Engineer: The target is a TipAS antibiotic-recognition domain-containing protein from Mycobacteroides, possibly just one domain of it.

Target: MPKSNESPLLGEFFSKLSFSDFWCGTTKADWIRIKTESDRLLADLAAAKREGIEAGSQRANALAEAHRLGIETYYDCTAEMQVCLAQMYVADDRFRAYHDDAEPGLAQWLHDVVIASHDTAATT

The starting design is a 67-residue minibinder: NLANILYHIRINYLAQVAPPPSSEEAARERERKRRALRRNIRDVIEIAEEEGDEESARDARELLALV

What is the site like?

Analyst: It is mostly helical and rich in aromatics, including the target's F19, W23, W31, Y75, F95 and Y98, alongside its charged K28 and K35. The binder meets it with two helices. All structures and effects here are computed, and none is confirmed by experiment.

Engineer: What comes of mutating L to F at position 2 and N to I at 12?

Analyst: This candidate is predicted to improve binding and becomes the running best. Loop position 2 still rests against target K35, and position 12, in helix 1, against target F19 and W23. Isoleucine plausibly suits those rings better than a polar amide, though the mutations are not tested separately.

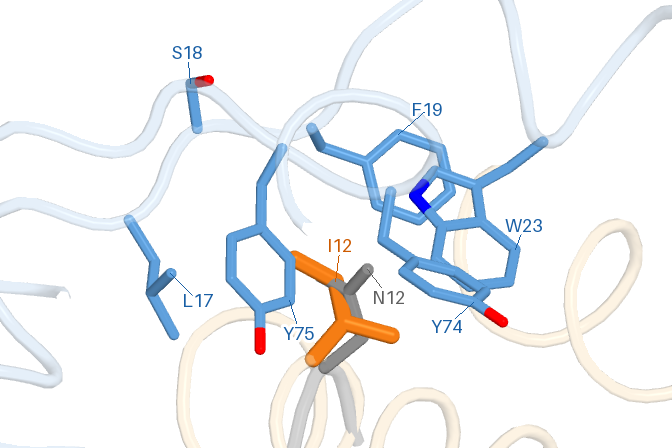
N to I at 12 near target F19 and W23, with the old side chain gray, the new one orange and target residues blue. Dashes in these pictures mark polar contacts in a single prediction; a bond that most other predictions lack is treated as absent in the text.

Engineer: And R to K at 32, R to H at 39 and I to Q at 47?

Analyst: The calculation strongly disfavors them. In helix 2, R39 hydrogen-bonds to the backbone of target W23, C24 and T26, I47 meets target K28 and I32, and R32 only grazes the target. The candidate has no reliable placement, so its contacts cannot be compared.

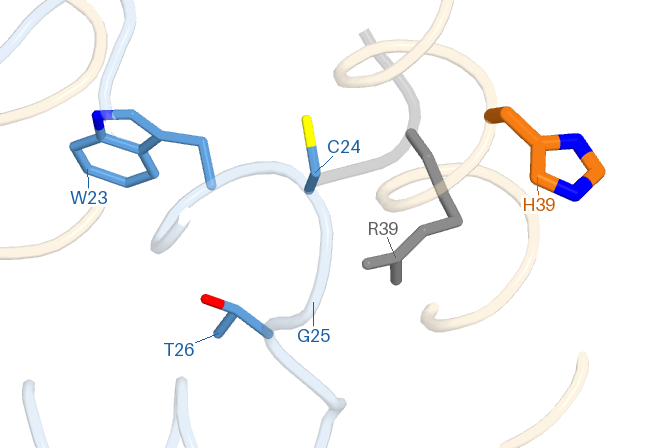
R to H at 39 near target W23, C24 and T26.

Engineer: How about I to Y at 11 with R to K at 39?

Analyst: That is expected to be a much weaker binder. Tyrosine trades target F13 and Y75 for F14, F95 and a hydrogen bond to D92, while binder Y7 loses its own bond to D92. Lysine makes none of arginine's backbone bonds. Either change could be responsible.

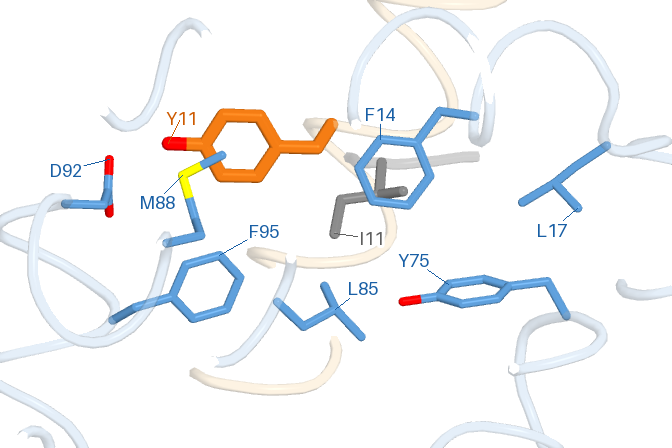
I to Y at 11 among target F14, M88, D92 and F95.

Engineer: What about N to L at 4 and D to L at 43?

Analyst: The pair is predicted to be beneficial and joins the running best. Position 4, in helix 1, extends from target Y98 to Y89 and F95 as well. Position 43, in helix 2, adds target T27 and W31 to K28. Both leucines probably bury aromatic surface that the polar residues leave uncovered.

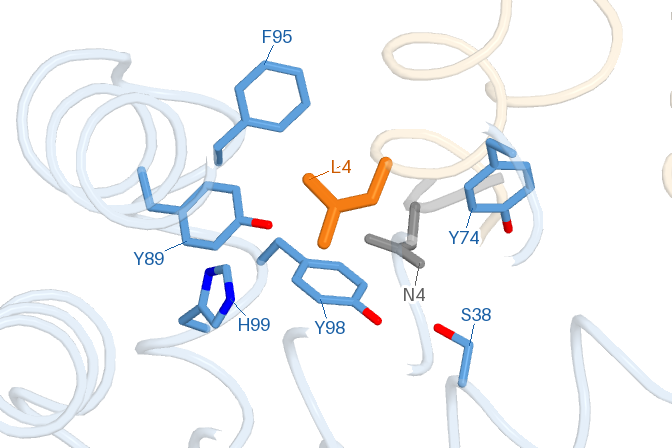
N to L at 4 beside target Y89, F95 and Y98.

Engineer: Suppose L goes to Y at 4, and R to M at 10?

Analyst: The calculation disfavors that. Tyrosine keeps target F95 and Y98 but loses Y89, and methionine drops arginine's contact with target M1. The rigid ring may fit this aromatic cluster less well than leucine.

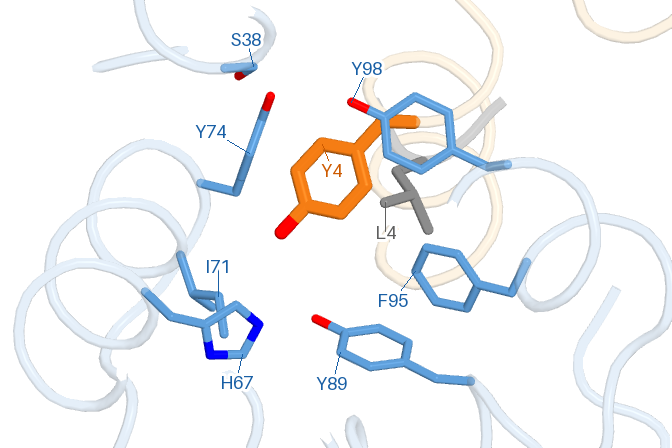
L to Y at 4 near target Y89, F95 and Y98.

Engineer: What of I to F at 5, I to L at 12 and L to M at 14?

Analyst: These helix 1 mutations are predicted to impair binding severely. F5 adds target I34 and Y74 to W31 and K35, L12 exchanges target F19 for L17, and M14 stays on target F14. The contacts do not explain so large a drop.

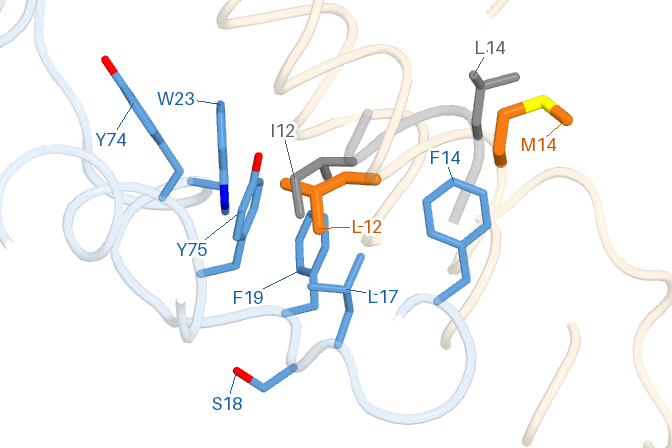
I to L at 12 and L to M at 14 near target F14, L17, F19 and W23.

Engineer: And I to F at 12 with L to D at 14?

Analyst: A much weaker binder is expected. Phenylalanine keeps target F19 and W23 and gains S18, but loses Y75. Aspartate leaves target F14 to hydrogen-bond with S4. Binder Q16 and L37 both lose target F19, suggesting that the bulkier ring disturbs its neighbors.

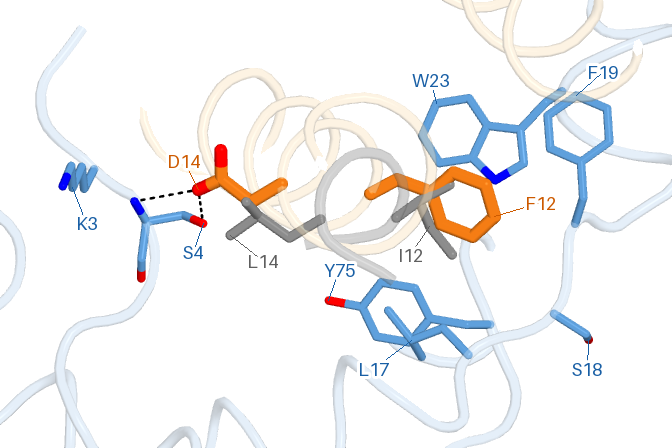
I to F at 12 and L to D at 14 near target S4, F19 and W23.

Engineer: How do K to H at 33, R to W at 39 and N to Y at 40 fare?

Analyst: They are predicted to be highly deleterious. Position 33 moves from target F19 to W23, and W39 loses the backbone bonds. Y40 touches target F22, W23, T26 and W31, but gives up asparagine's hydrogen bonds to W31 and the W23 backbone. This patch seems to need some polar pairing.

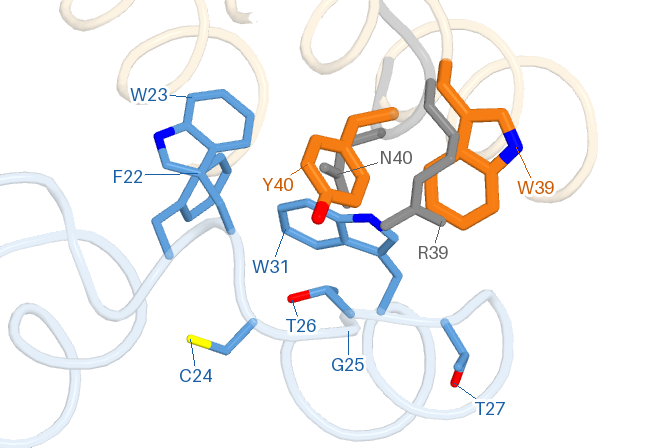
N to Y at 40 and R to W at 39 near target W23, T26 and W31.

Engineer: What about L to V at 4 and R to L at 10?

Analyst: The calculation strongly disfavors the pair. Valine keeps only target Y98, probably being too short to reach Y89 and F95. L10 loses target M1 and finds no lasting partner.

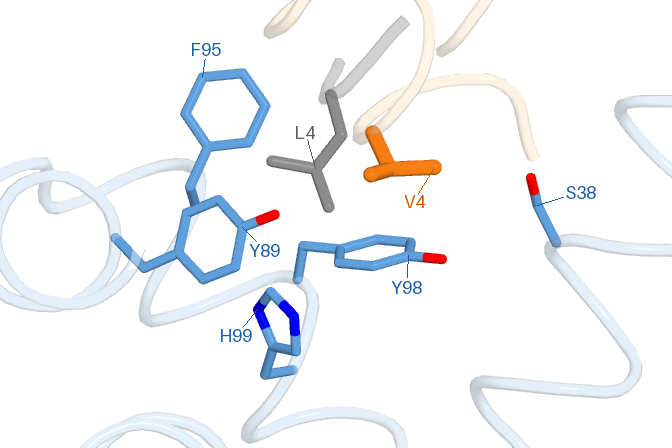
L to V at 4 near target Y89, F95 and Y98.

Engineer: And F to Q at 2 with A to M at 15?

Analyst: Binding is predicted to be badly impaired. Glutamine leaves target K35, and methionine, in helix 1, keeps target F14 but loses L17. The binder shifts, pulling its L4 off target Y89 and F95. Perhaps position 15 has room only for a small residue.

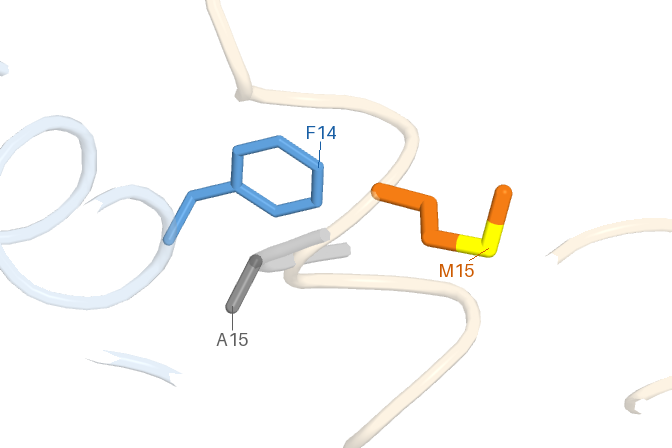
A to M at 15 near target F14, with the old binder overlaid on the new pose.

Engineer: What happens with F to G at 2, Y to I at 13 and I to S at 47?

Analyst: This is expected to be a far weaker binder. Glycine hardly reaches target K35, and serine retains only a trace of isoleucine's contact with target K28, W31 and I32. Position 13 has no persistent partner either way, so lost hydrophobic packing is a likely cause.

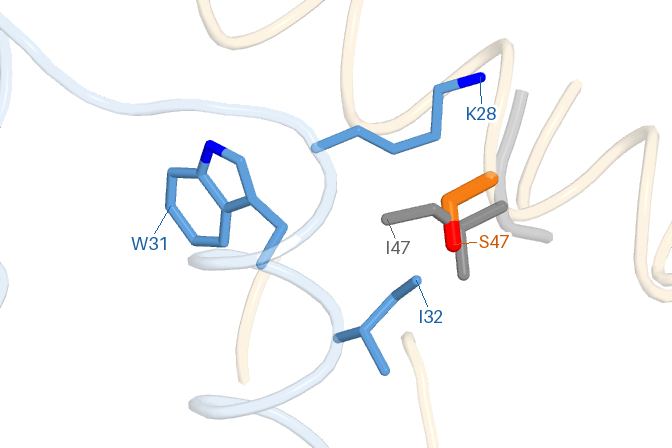
I to S at 47 near target K28, W31 and I32.

Engineer: How about F to D at 2, K to M at 33 and R to Y at 39?

Analyst: They are predicted to be very deleterious. D2 still meets target K35, without a salt bridge, and M33 still meets target F19. Y39 bonds to the target backbone only at T26. Binder L4 also loses target Y89, so the cost may be spread out.

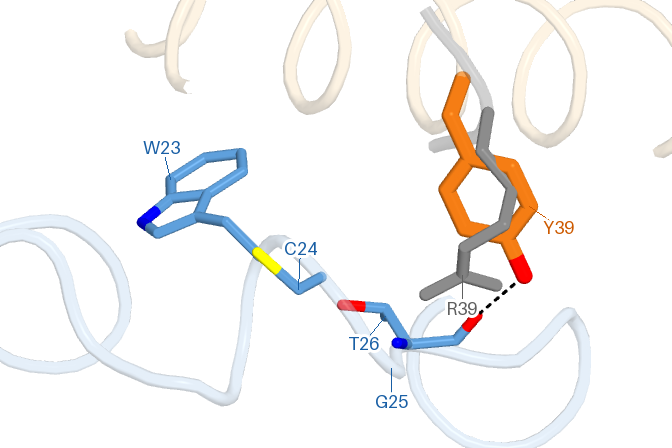
R to Y at 39 near target W23, C24 and T26.

Engineer: And E to N at 46 with E to D at 50?

Analyst: The calculation disfavors these helix 2 mutations. Both glutamates form salt bridges with target K28. D50 keeps its bridge, but N46 makes only a hydrogen bond, so the lost charge may matter.

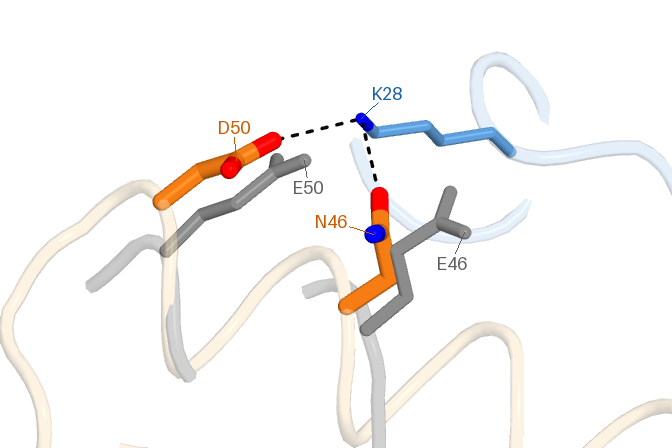
E to N at 46 and E to D at 50 beside target K28.

Engineer: What of Y to F at 7, H to Y at 8 and I to V at 11?

Analyst: They are predicted to impair binding greatly. F7 keeps target M88 and F95 but loses L85. Y8 gives up histidine's contact with target I71 and hydrogen bond to Y75, bonding to Y89 instead. V11 moves from target Y75 to F14. Leaving Y75 may be costly.

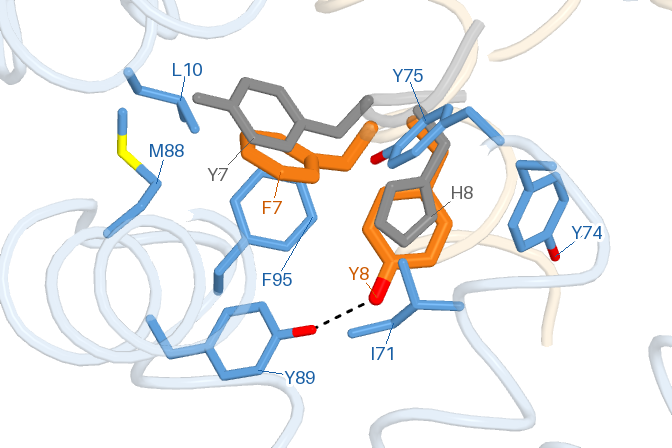
H to Y at 8 and Y to F at 7 near target Y75, M88, Y89 and F95.

Engineer: Suppose N goes to H at 1, and Q to P at 16?

Analyst: A much weaker binder is expected. Histidine only brushes target Y98, where asparagine rests. Proline touches target S15, losing glutamine's hydrogen bond to the L17 backbone and its contact with S18 and F19. It may also distort helix 1.

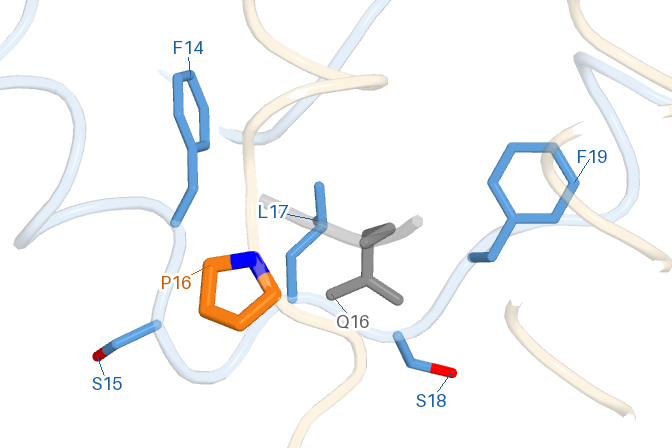
Q to P at 16 near target S15, L17, S18 and F19.

Engineer: What about Y to F at 13 and E to D at 51?

Analyst: The pair is predicted to be deleterious. Neither residue at 13 holds onto the target, and the shorter D51 loses a faint contact with target K35. That offers little explanation.

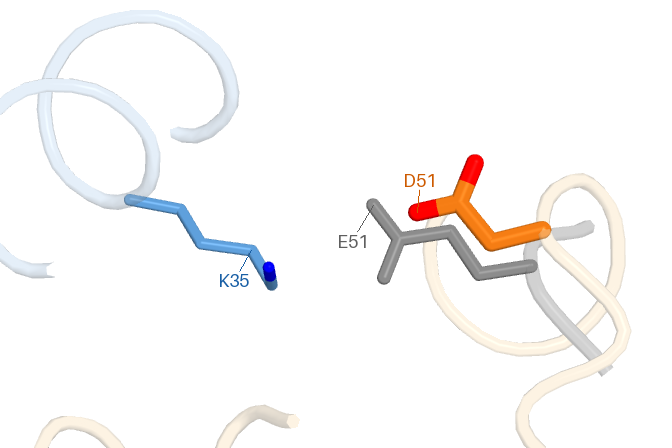
E to D at 51 near target K35.

Engineer: And R to H at 10 with K to D at 33?

Analyst: The calculation strongly disfavors them. H10 loses target M1, while D33 still lies against target F19. A carboxylate may suit that ring less than lysine's long chain, but the contacts leave the cause open.

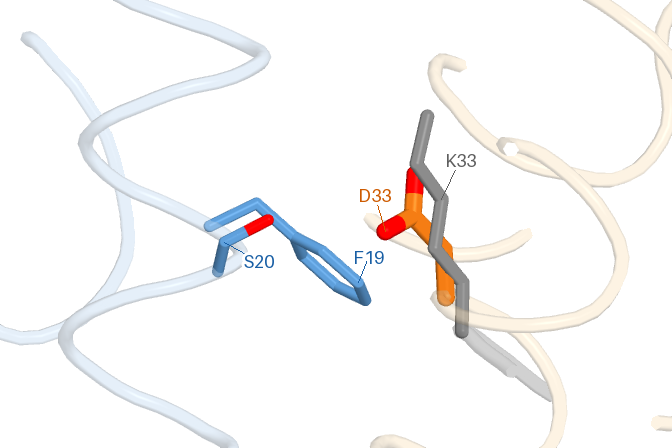
K to D at 33 near target F19 and S20.

Engineer: How do A to G at 36 and L to R at 43 fare?

Analyst: They are predicted to impair binding sharply. Glycine loses target F19 and W23 and may loosen helix 2. Arginine keeps target T27 and W31 and bonds to the T26 backbone, but leaves K28, whose salt bridge with binder E46 disappears. Like charges may be unwelcome there.

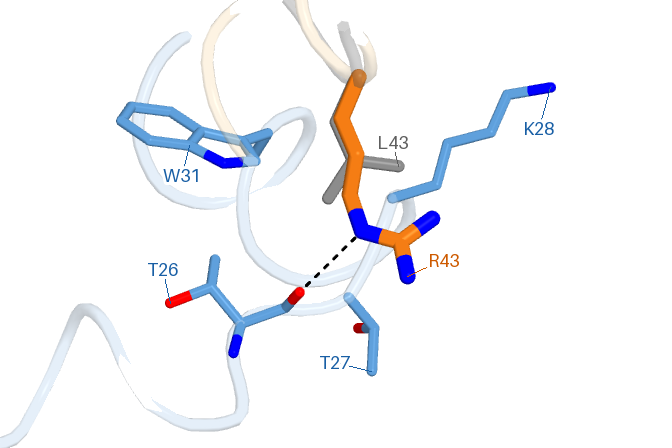
L to R at 43 near target T26, T27, K28 and W31.

Engineer: What about N to S at 1, L to E at 14 and N to Q at 40?

Analyst: This candidate is expected to be a stronger binder and becomes the running best. S1 stays on target Y98, and E14 leaves target F14. Q40 keeps asparagine's hydrogen bonds and adds one to the target's T26 backbone, while binder R39 releases target W23 and C24. The longer amide may compensate, though no candidate isolates it.

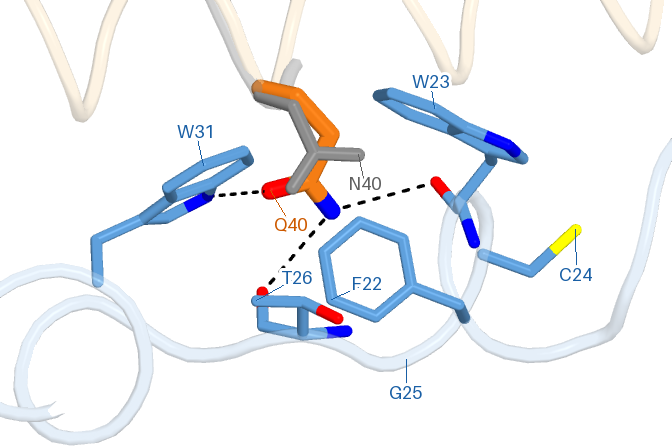
N to Q at 40 near target W23, T26 and W31.

Engineer: Which design is best overall?

Analyst: That one, which is predicted to bind far better than the start. It carries S1, F2, L4, I12, E14, Q40 and L43: SFALILYHIRIIYEAQVAPPPSSEEAARERERKRRALRRQIRLVIEIAEEEGDEESARDARELLALV

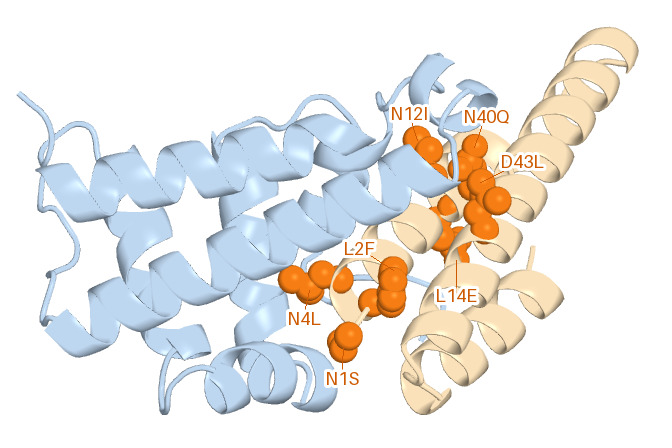
The final complex, with the target pale blue, the binder pale orange and side chains that differ from the start as orange spheres.

Engineer: So what does this target want from a binder?

Analyst: The predictions favor medium-sized aliphatic side chains against its aromatics: L4 on target Y89, F95 and Y98, I12 on F19 and W23, and I5, L43 and I47 around W31. They also favor keeping F2 against target K35, Y7 against M88 and F95, and alanines at 15 and 36.

The favored polar residues have specific partners: H8 with target Y75, Q16 with the L17 backbone, Q40 with W31 and the W23 and T26 backbone, and glutamates 46 and 50 with K28.

The calculation argues against rings or a shorter chain at 4, rings at 12 and 40, proline at 16, positive charge at 43 and polar residues at 47. Every candidate replacing R10 or R39 is also disfavored, although neither contacts the target steadily in the final model. Since mutations always come in groups, each single-position preference remains an inference.